The target is an SRCR domain of human lysyl oxidase homolog 3: VRIRPAVGWGRRPLPVTEGLVEVRLPDGWSQVCDKGWSAHNSHVVCGMLGFPSEKRVNAAFYRLLAQRQQHSFGLHGVACVGTEAHLSLCSLEFYRANDTARCPGGGPAVVSCV

The starting design is a 65-residue minibinder: LKILSKEELKKFFEQQEILLALAAEDGGPSPEEVFRAKDENFKKKYGLTDEELEENKERWKKLNQ

Computed backbone of the complex, before any changes:
């Protein structure tokens, strides 16, 4: 898993702490549909990246930045309880096995790690 | 005696592939840890005993033969 800073943000040489959640799949990096996304999910993602915790993020801001682009959401329905060591240990509530899922009513998942 | 629908069983087994891929690509938990977590999450979601879970797994195998 990684954090991708939003398009148009400058490059930073030190760890990126806020941005789009991307997961590594056999086809490459993919974004995550944020429908049903919770702070528990963010806690798990930030923990995987070595951060102690998560903080609030302005998801509406990132959704606006993403509106111009086609997104391929390789993962959706993530429902962590917050104690999982890895996203692969979380539940998937509405997962479909299609190779491309649209994220109706949502957008790319975003985290801010501290 | 809780028997899950074909659709519920399909969801249980479909998510297995993506969860294993996440674990493999990110240097995550072993396949055994992924299976164990998936089983526990599924039991919790549907209120299944260990026996009911295994019965539903066997039912799925028969449906896919």
């Amino acid at each position: 898993v990684r954090i991708r800073p939003a398009v148009g943000w400058g490059r930073r040489p030190l760890p990126v702490t806020e941005g789009l959640v991307e997961v590594r799949l056999p086809d490459g990096w993919s974004q995550v549909c944020d429908k049903g996304w919770s702070a528990h999910n963010s806690h798990v993602v930030c923990g995987m990246l070595g951060f102690p915790s998560e903080k609030r993020v302005n998801a509406a801001f990132y959704r606006l930045l993403a509106q111009r682009q086609q997104h391929s959401f390789g993962l959706h329905g993530v429902a962590c309880v917050g104690t999982e060591a890895h996203l692969s240990l979380c539940s998937l509530e509405f997962y479909r096995a299609n190779d491309t899922a649209r994220c109706p009513g949502g957008g790319p998942a975003v985290v801010s790690c501290v | 005696l809780k028997i899950l629908s074909k659709e519920e069983l399909k969801k249980f087994f479909e998510q297995q592939e993506i969860l294993l891929a996440l674990a493999a690509e990110d240097g995550g938990p072993s396949p055994e840890e992924v299976f164990r977590a998936k089983d526990e999450n599924f039991k919790k979601k549907y209120g299944l005993t260990d026996e009911e879970l295994e019965e539903n797994k066997e039912r799925w195998k028969k449906l896919n033969q």

The site is made mostly of target loops, including V1, V23 to P26, H86 and C90 to R96, with M48 and L87 to L89 in helices. The binder's first helix lays I18, L19 and L22 across it, the following loop adds P29, and the second helix adds A37, N41 and K45.

All structures and binding changes here are computed predictions, not measurements. Each mutant is made from the working design, the best so far, and compared with it.

## I18A

Would you keep the I18A mutant or drop it? Either way; predicted binding barely shifts, and I18 stays. In the first helix, isoleucine rests on target L25 and Y95, while alanine meets target F94 in a shifted pose. A new salt bridge from binder E7 to target R96 may help offset the lost packing.

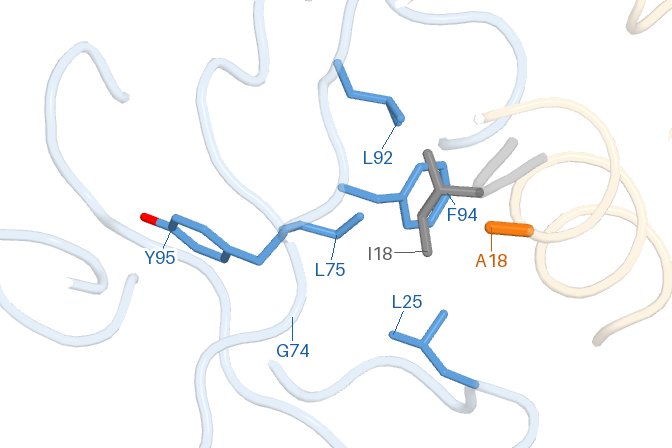
I18A near target L25, F94 and Y95, with the old side chain gray, the new one orange and target residues blue. Dashes in these pictures mark polar contacts in a single prediction; some don't hold up in repeat predictions, and the text doesn't count them.

## E25Q

Does E25Q leave binding intact? Yes, it is predicted to be essentially untouched, and the working design stands. The first-helix glutamate lies against target R24 and L25. Glutamine stays against R24 and hydrogen-bonds to the backbone of target V1 and R24, so the negative charge seems dispensable.

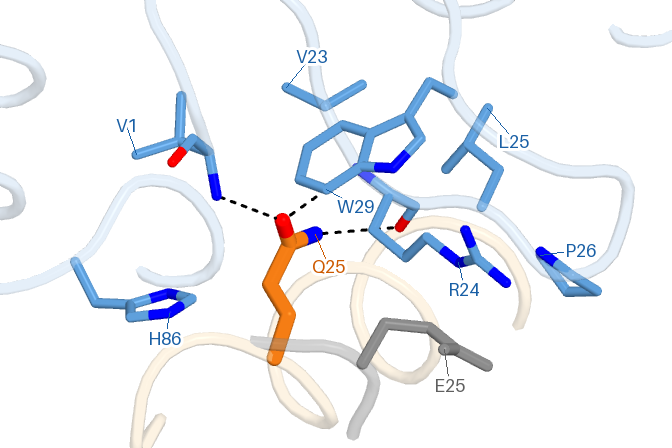
E25Q beside target V1, R24, L25 and H86.

## L22Y and A23Y

What do you predict for target engagement after L22Y and A23Y? Far weaker engagement is expected, and both are dropped. In the first helix, L22 nestles among target V23, L25, L75 and S88, while A23 grazes target H86 and S88. The mutant cannot be placed reliably on the target, perhaps because two aromatic rings crowd this face.

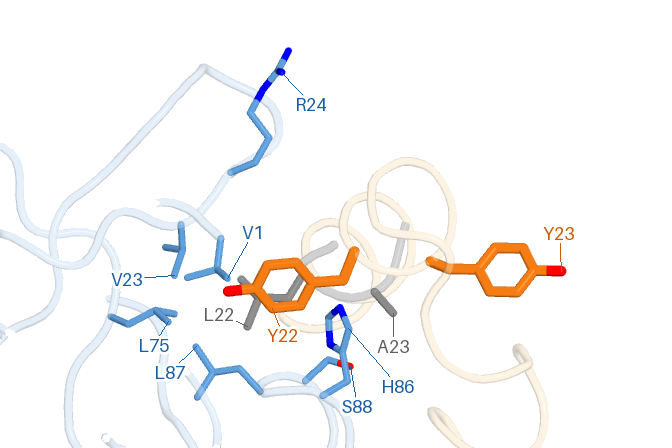
L22Y and A23Y with target V23, L75, H86 and S88.

## L1M

What is the verdict on L1M? Neutral in the prediction, so L1 stays. Neither leucine nor methionine makes lasting contact from this terminal loop, which probably explains the indifference.

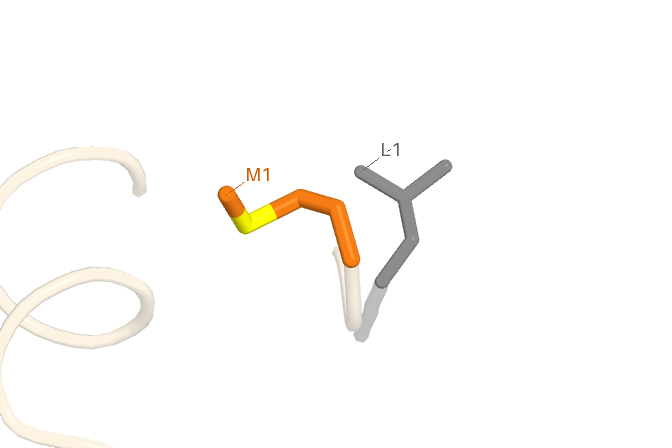
L1M, with no target residue near enough to draw.

## P29Q

True or false: P29Q would cost the binder some binding? True, predicted binding falls, and P29 stays. Both side chains lie against target H86 and L89, so the local contacts do not explain the loss. Proline's rigid ring may hold the binder's loop in a useful shape.

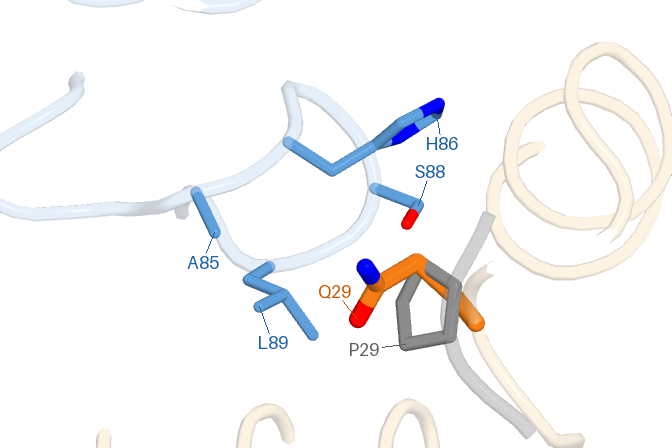
P29Q beside target H86 and L89.

## G28Q

Would you keep G28Q or drop it? Either way; modelled binding is about the same, and G28 stays. The loop glycine only brushes target H86, whereas glutamine forms a backbone hydrogen bond to it. An added hydrogen bond need not improve a design.

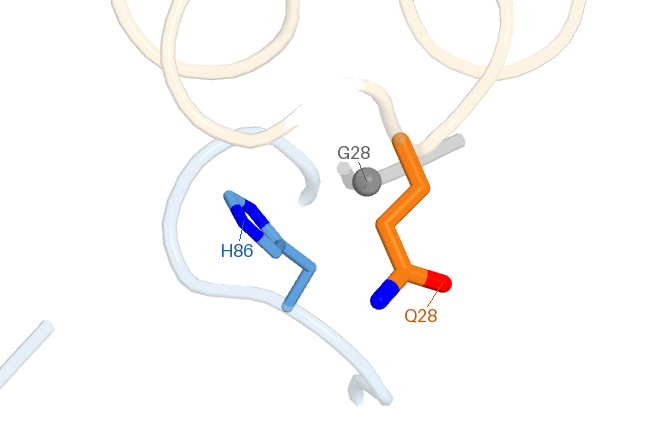
G28Q next to target H86.

## N41H

Does N41H leave binding intact? Yes, and it slightly improves predicted binding, so H41 joins the working design. From the second helix, asparagine hydrogen-bonds to target S91 and the backbone of target L89. Histidine bonds to the backbone of both and rests against target C90 and S91. Its ring plausibly adds packing while still satisfying polar groups.

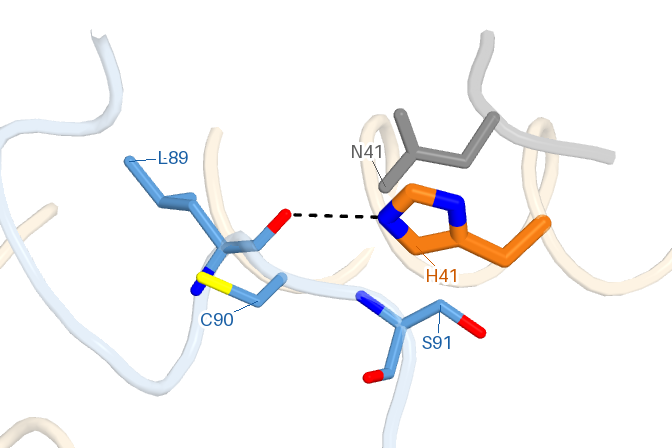
N41H with target L89, C90 and S91.

## A21V, L22Y and K38I

What should A21V, L22Y and K38I do to engagement? It is predicted to weaken, so all are dropped. In the first helix, V21 loosens alanine's contact with target P26, while Y22 keeps leucine's partners, target V23 and S88, and adds L25 and H86. In the second, I38 loses lysine's faint touch on target L92. Both mutants containing Y22 fare poorly, suggesting that the ring is too bulky, though neither isolates it.

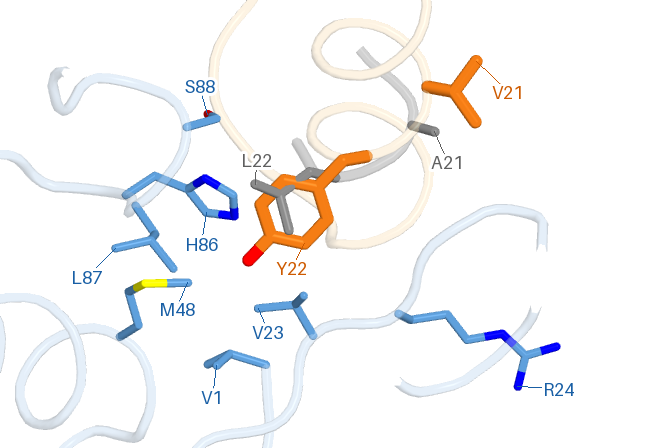
L22Y and A21V with target V23, H86 and S88.

## I18M and A37Y

Your verdict on I18M with A37Y? Probably detrimental to predicted binding, and the pair is dropped. M18 extends isoleucine's contact with target F94 to L25 and P26. In the second helix, Y37 trades alanine's packing against target L89 for a hydrogen bond to the target C90 backbone. Binder H41 also loses its bond to target L89, so tyrosine may disturb the seating of this helix.

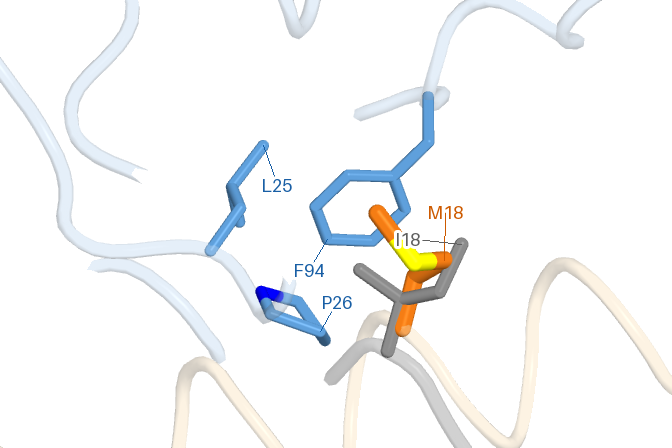
I18M with target L25, P26 and F94.

## A23V, D26F and H41N

True or false: A23V, D26F and H41N together would cost binding? True, the predicted loss is large, and none is kept. No dependable bound arrangement emerges. Beforehand, binder A23 skims target H86 and S88, D26 hydrogen-bonds to the target V1 backbone and touches M48, and H41 holds target L89 to S91. Phenylalanine's side chain cannot form aspartate's hydrogen bond and valine may crowd the site, but the blame cannot be apportioned.

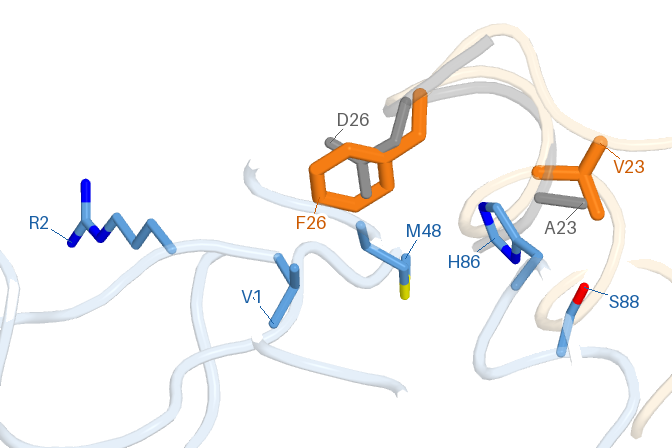
D26F and A23V near target V1, M48, H86 and S88.

## I18T and H41N

Would you keep or drop I18T with H41N? Either way; computed binding hardly moves, so I18 and H41 stay. Threonine touches target F94 just as isoleucine does. N41 hydrogen-bonds to the target backbone at L89 and C90, in place of histidine's L89 and S91. This fits a small advantage for histidine, although the two substitutions could offset each other.

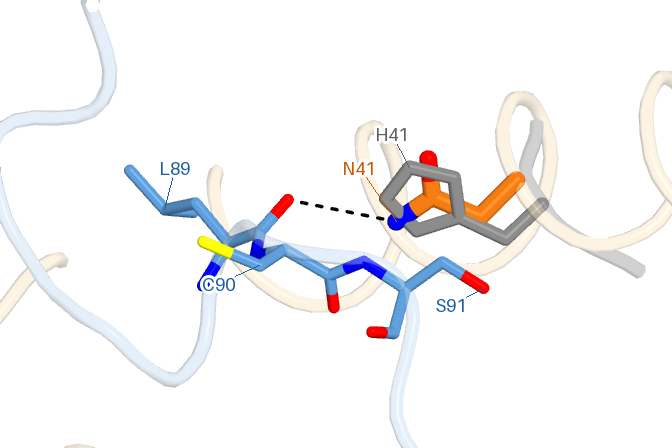
H41N beside target L89, C90 and S91.

## I18M and K38Q

Do I18M and K38Q leave binding intact? Yes, and predicted binding improves, so both enter the working design. The longer, flexible methionine again reaches target L25 and P26 as well as F94. Q38 makes no stable contact here, where lysine grazed target L92. Broader hydrophobic packing is a plausible cause, which would implicate A37Y in the earlier M18 mutant, but K38Q may contribute too.

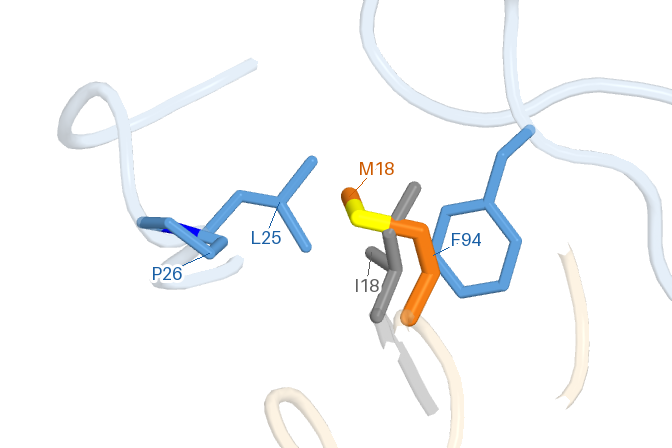
I18M among target L25, P26 and F94.

## L19A, F35K and K61R

How should L19A, F35K and K61R affect engagement? Stronger engagement is predicted, and all three are carried forward. In the first helix, L19 touches target S88, L92 and F94, whereas alanine retains only F94. Binder positions 35 and 61, in the second and third helices, have no lasting contact before or after.

Meanwhile, binder Q15 moves its hydrogen bond from the backbone of target L92 to that of F94, and binder L22 gains target L25. A smaller residue 19 may let the helix settle better, though its effect is not isolated.

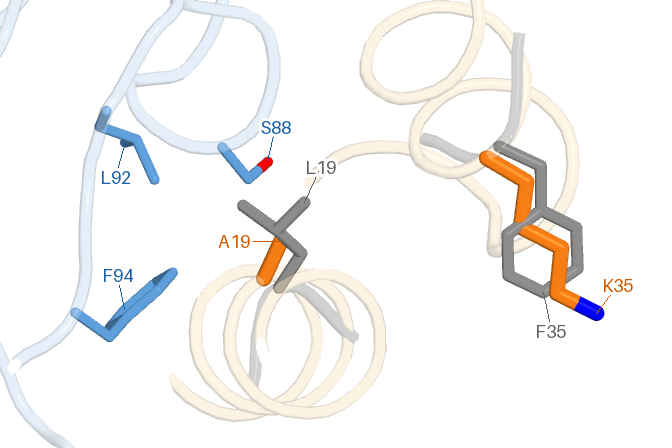
L19A and F35K with target S88, L92 and F94.

## K10E, Q15N and F42L

What is the verdict on K10E, Q15N and F42L? Slightly beneficial in the prediction, and all join the working design. In the first helix, K10 has no steady partner, while glutamate forms a salt bridge with target R96 as binder E7 loses its own. N15 gives up glutamine's packing against target E93 and F94 but hydrogen-bonds to the backbone of L92 as well as F94. Binder position 42, in the second helix, remains without stable contact. Charge matching and the shorter amide could each help.

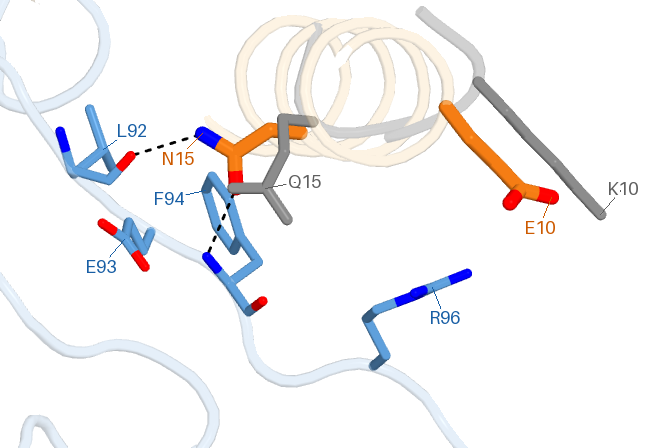
Q15N and K10E with target L92, E93, F94 and R96.

## Y46F and E52D

True or false: Y46F with E52D would cost binding? False; predicted binding is retained, and the working design is unchanged. These conservative substitutions sit in the second and third helices, and neither position engages the target steadily in either form.

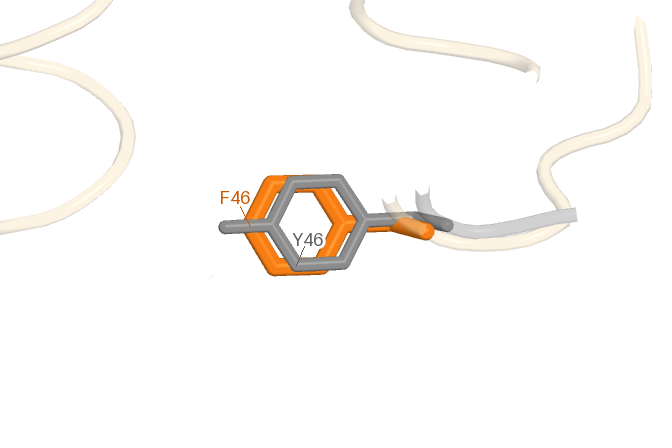
Y46F, with no target residue close enough to show.

## E14W, N15R and A37V

Would you keep or drop E14W, N15R and A37V? Drop them; predicted binding suffers slightly. In the first helix, W14 lies against target R96 but forfeits glutamate's salt bridge to it. R15 swaps asparagine's bonds to the target backbone for packing against E93 and F94 and a salt bridge to E93, which binder K11 loses. V37 meets target L89 as alanine does. The new contacts apparently fall short of the polar ones they replace.

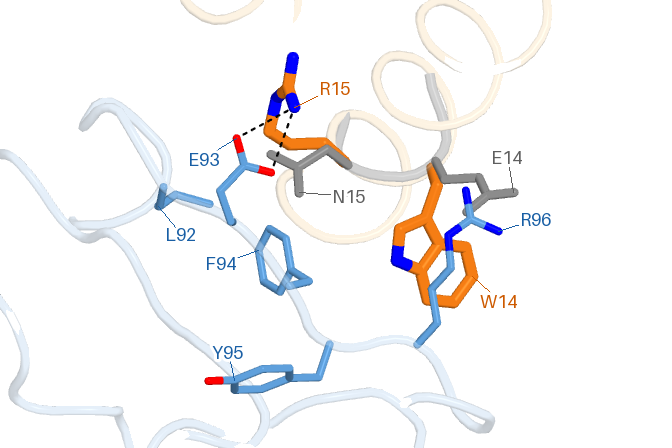
N15R and E14W near target L92, E93, F94 and R96.

## What this target wants

The best design, predicted to bind far better than the start, is: LKILSKEELEKFFENQEMALALAAEDGGPSPEEVKRAQDEHLKKKYGLTDEELEENKERWRKLNQ

It carries K10E, Q15N, I18M, L19A, F35K, K38Q, N41H, F42L and K61R, and its interface is modelled with confidence.

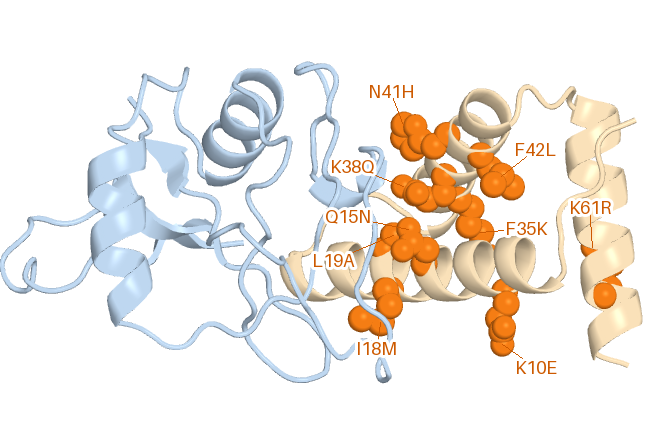
The final complex, with the target pale blue, the binder pale orange and side chains that differ from the start as orange spheres.

The predictions favor a first helix with a hydrophobic face of modest bulk. Flexible M18 spans target L25, P26 and F94, small A19 and A21 meet target F94 and P26 respectively, and L22 sits against target V23, S88 and F94. Further along, rigid P29 and small A37 cover target L89.

Around this face, they favor polar side chains that bond to the target's backbone: binder N15 to L92 and F94, binder D26 to V1, and binder H41 to L89 and S91. In the final model, binder Q38 also bonds to the backbone of target S88 and C90. Charges pair up, with binder E10 and E14 facing target R96 and binder K11 facing target E93.

The predictions argue against replacing binder P29 with glutamine. With less certainty, because the substitutions come in groups, they also disfavor aromatic rings at binder positions 22, 26 and 37, added bulk at 23, and trading the polar contacts of E14 and N15 for larger side chains.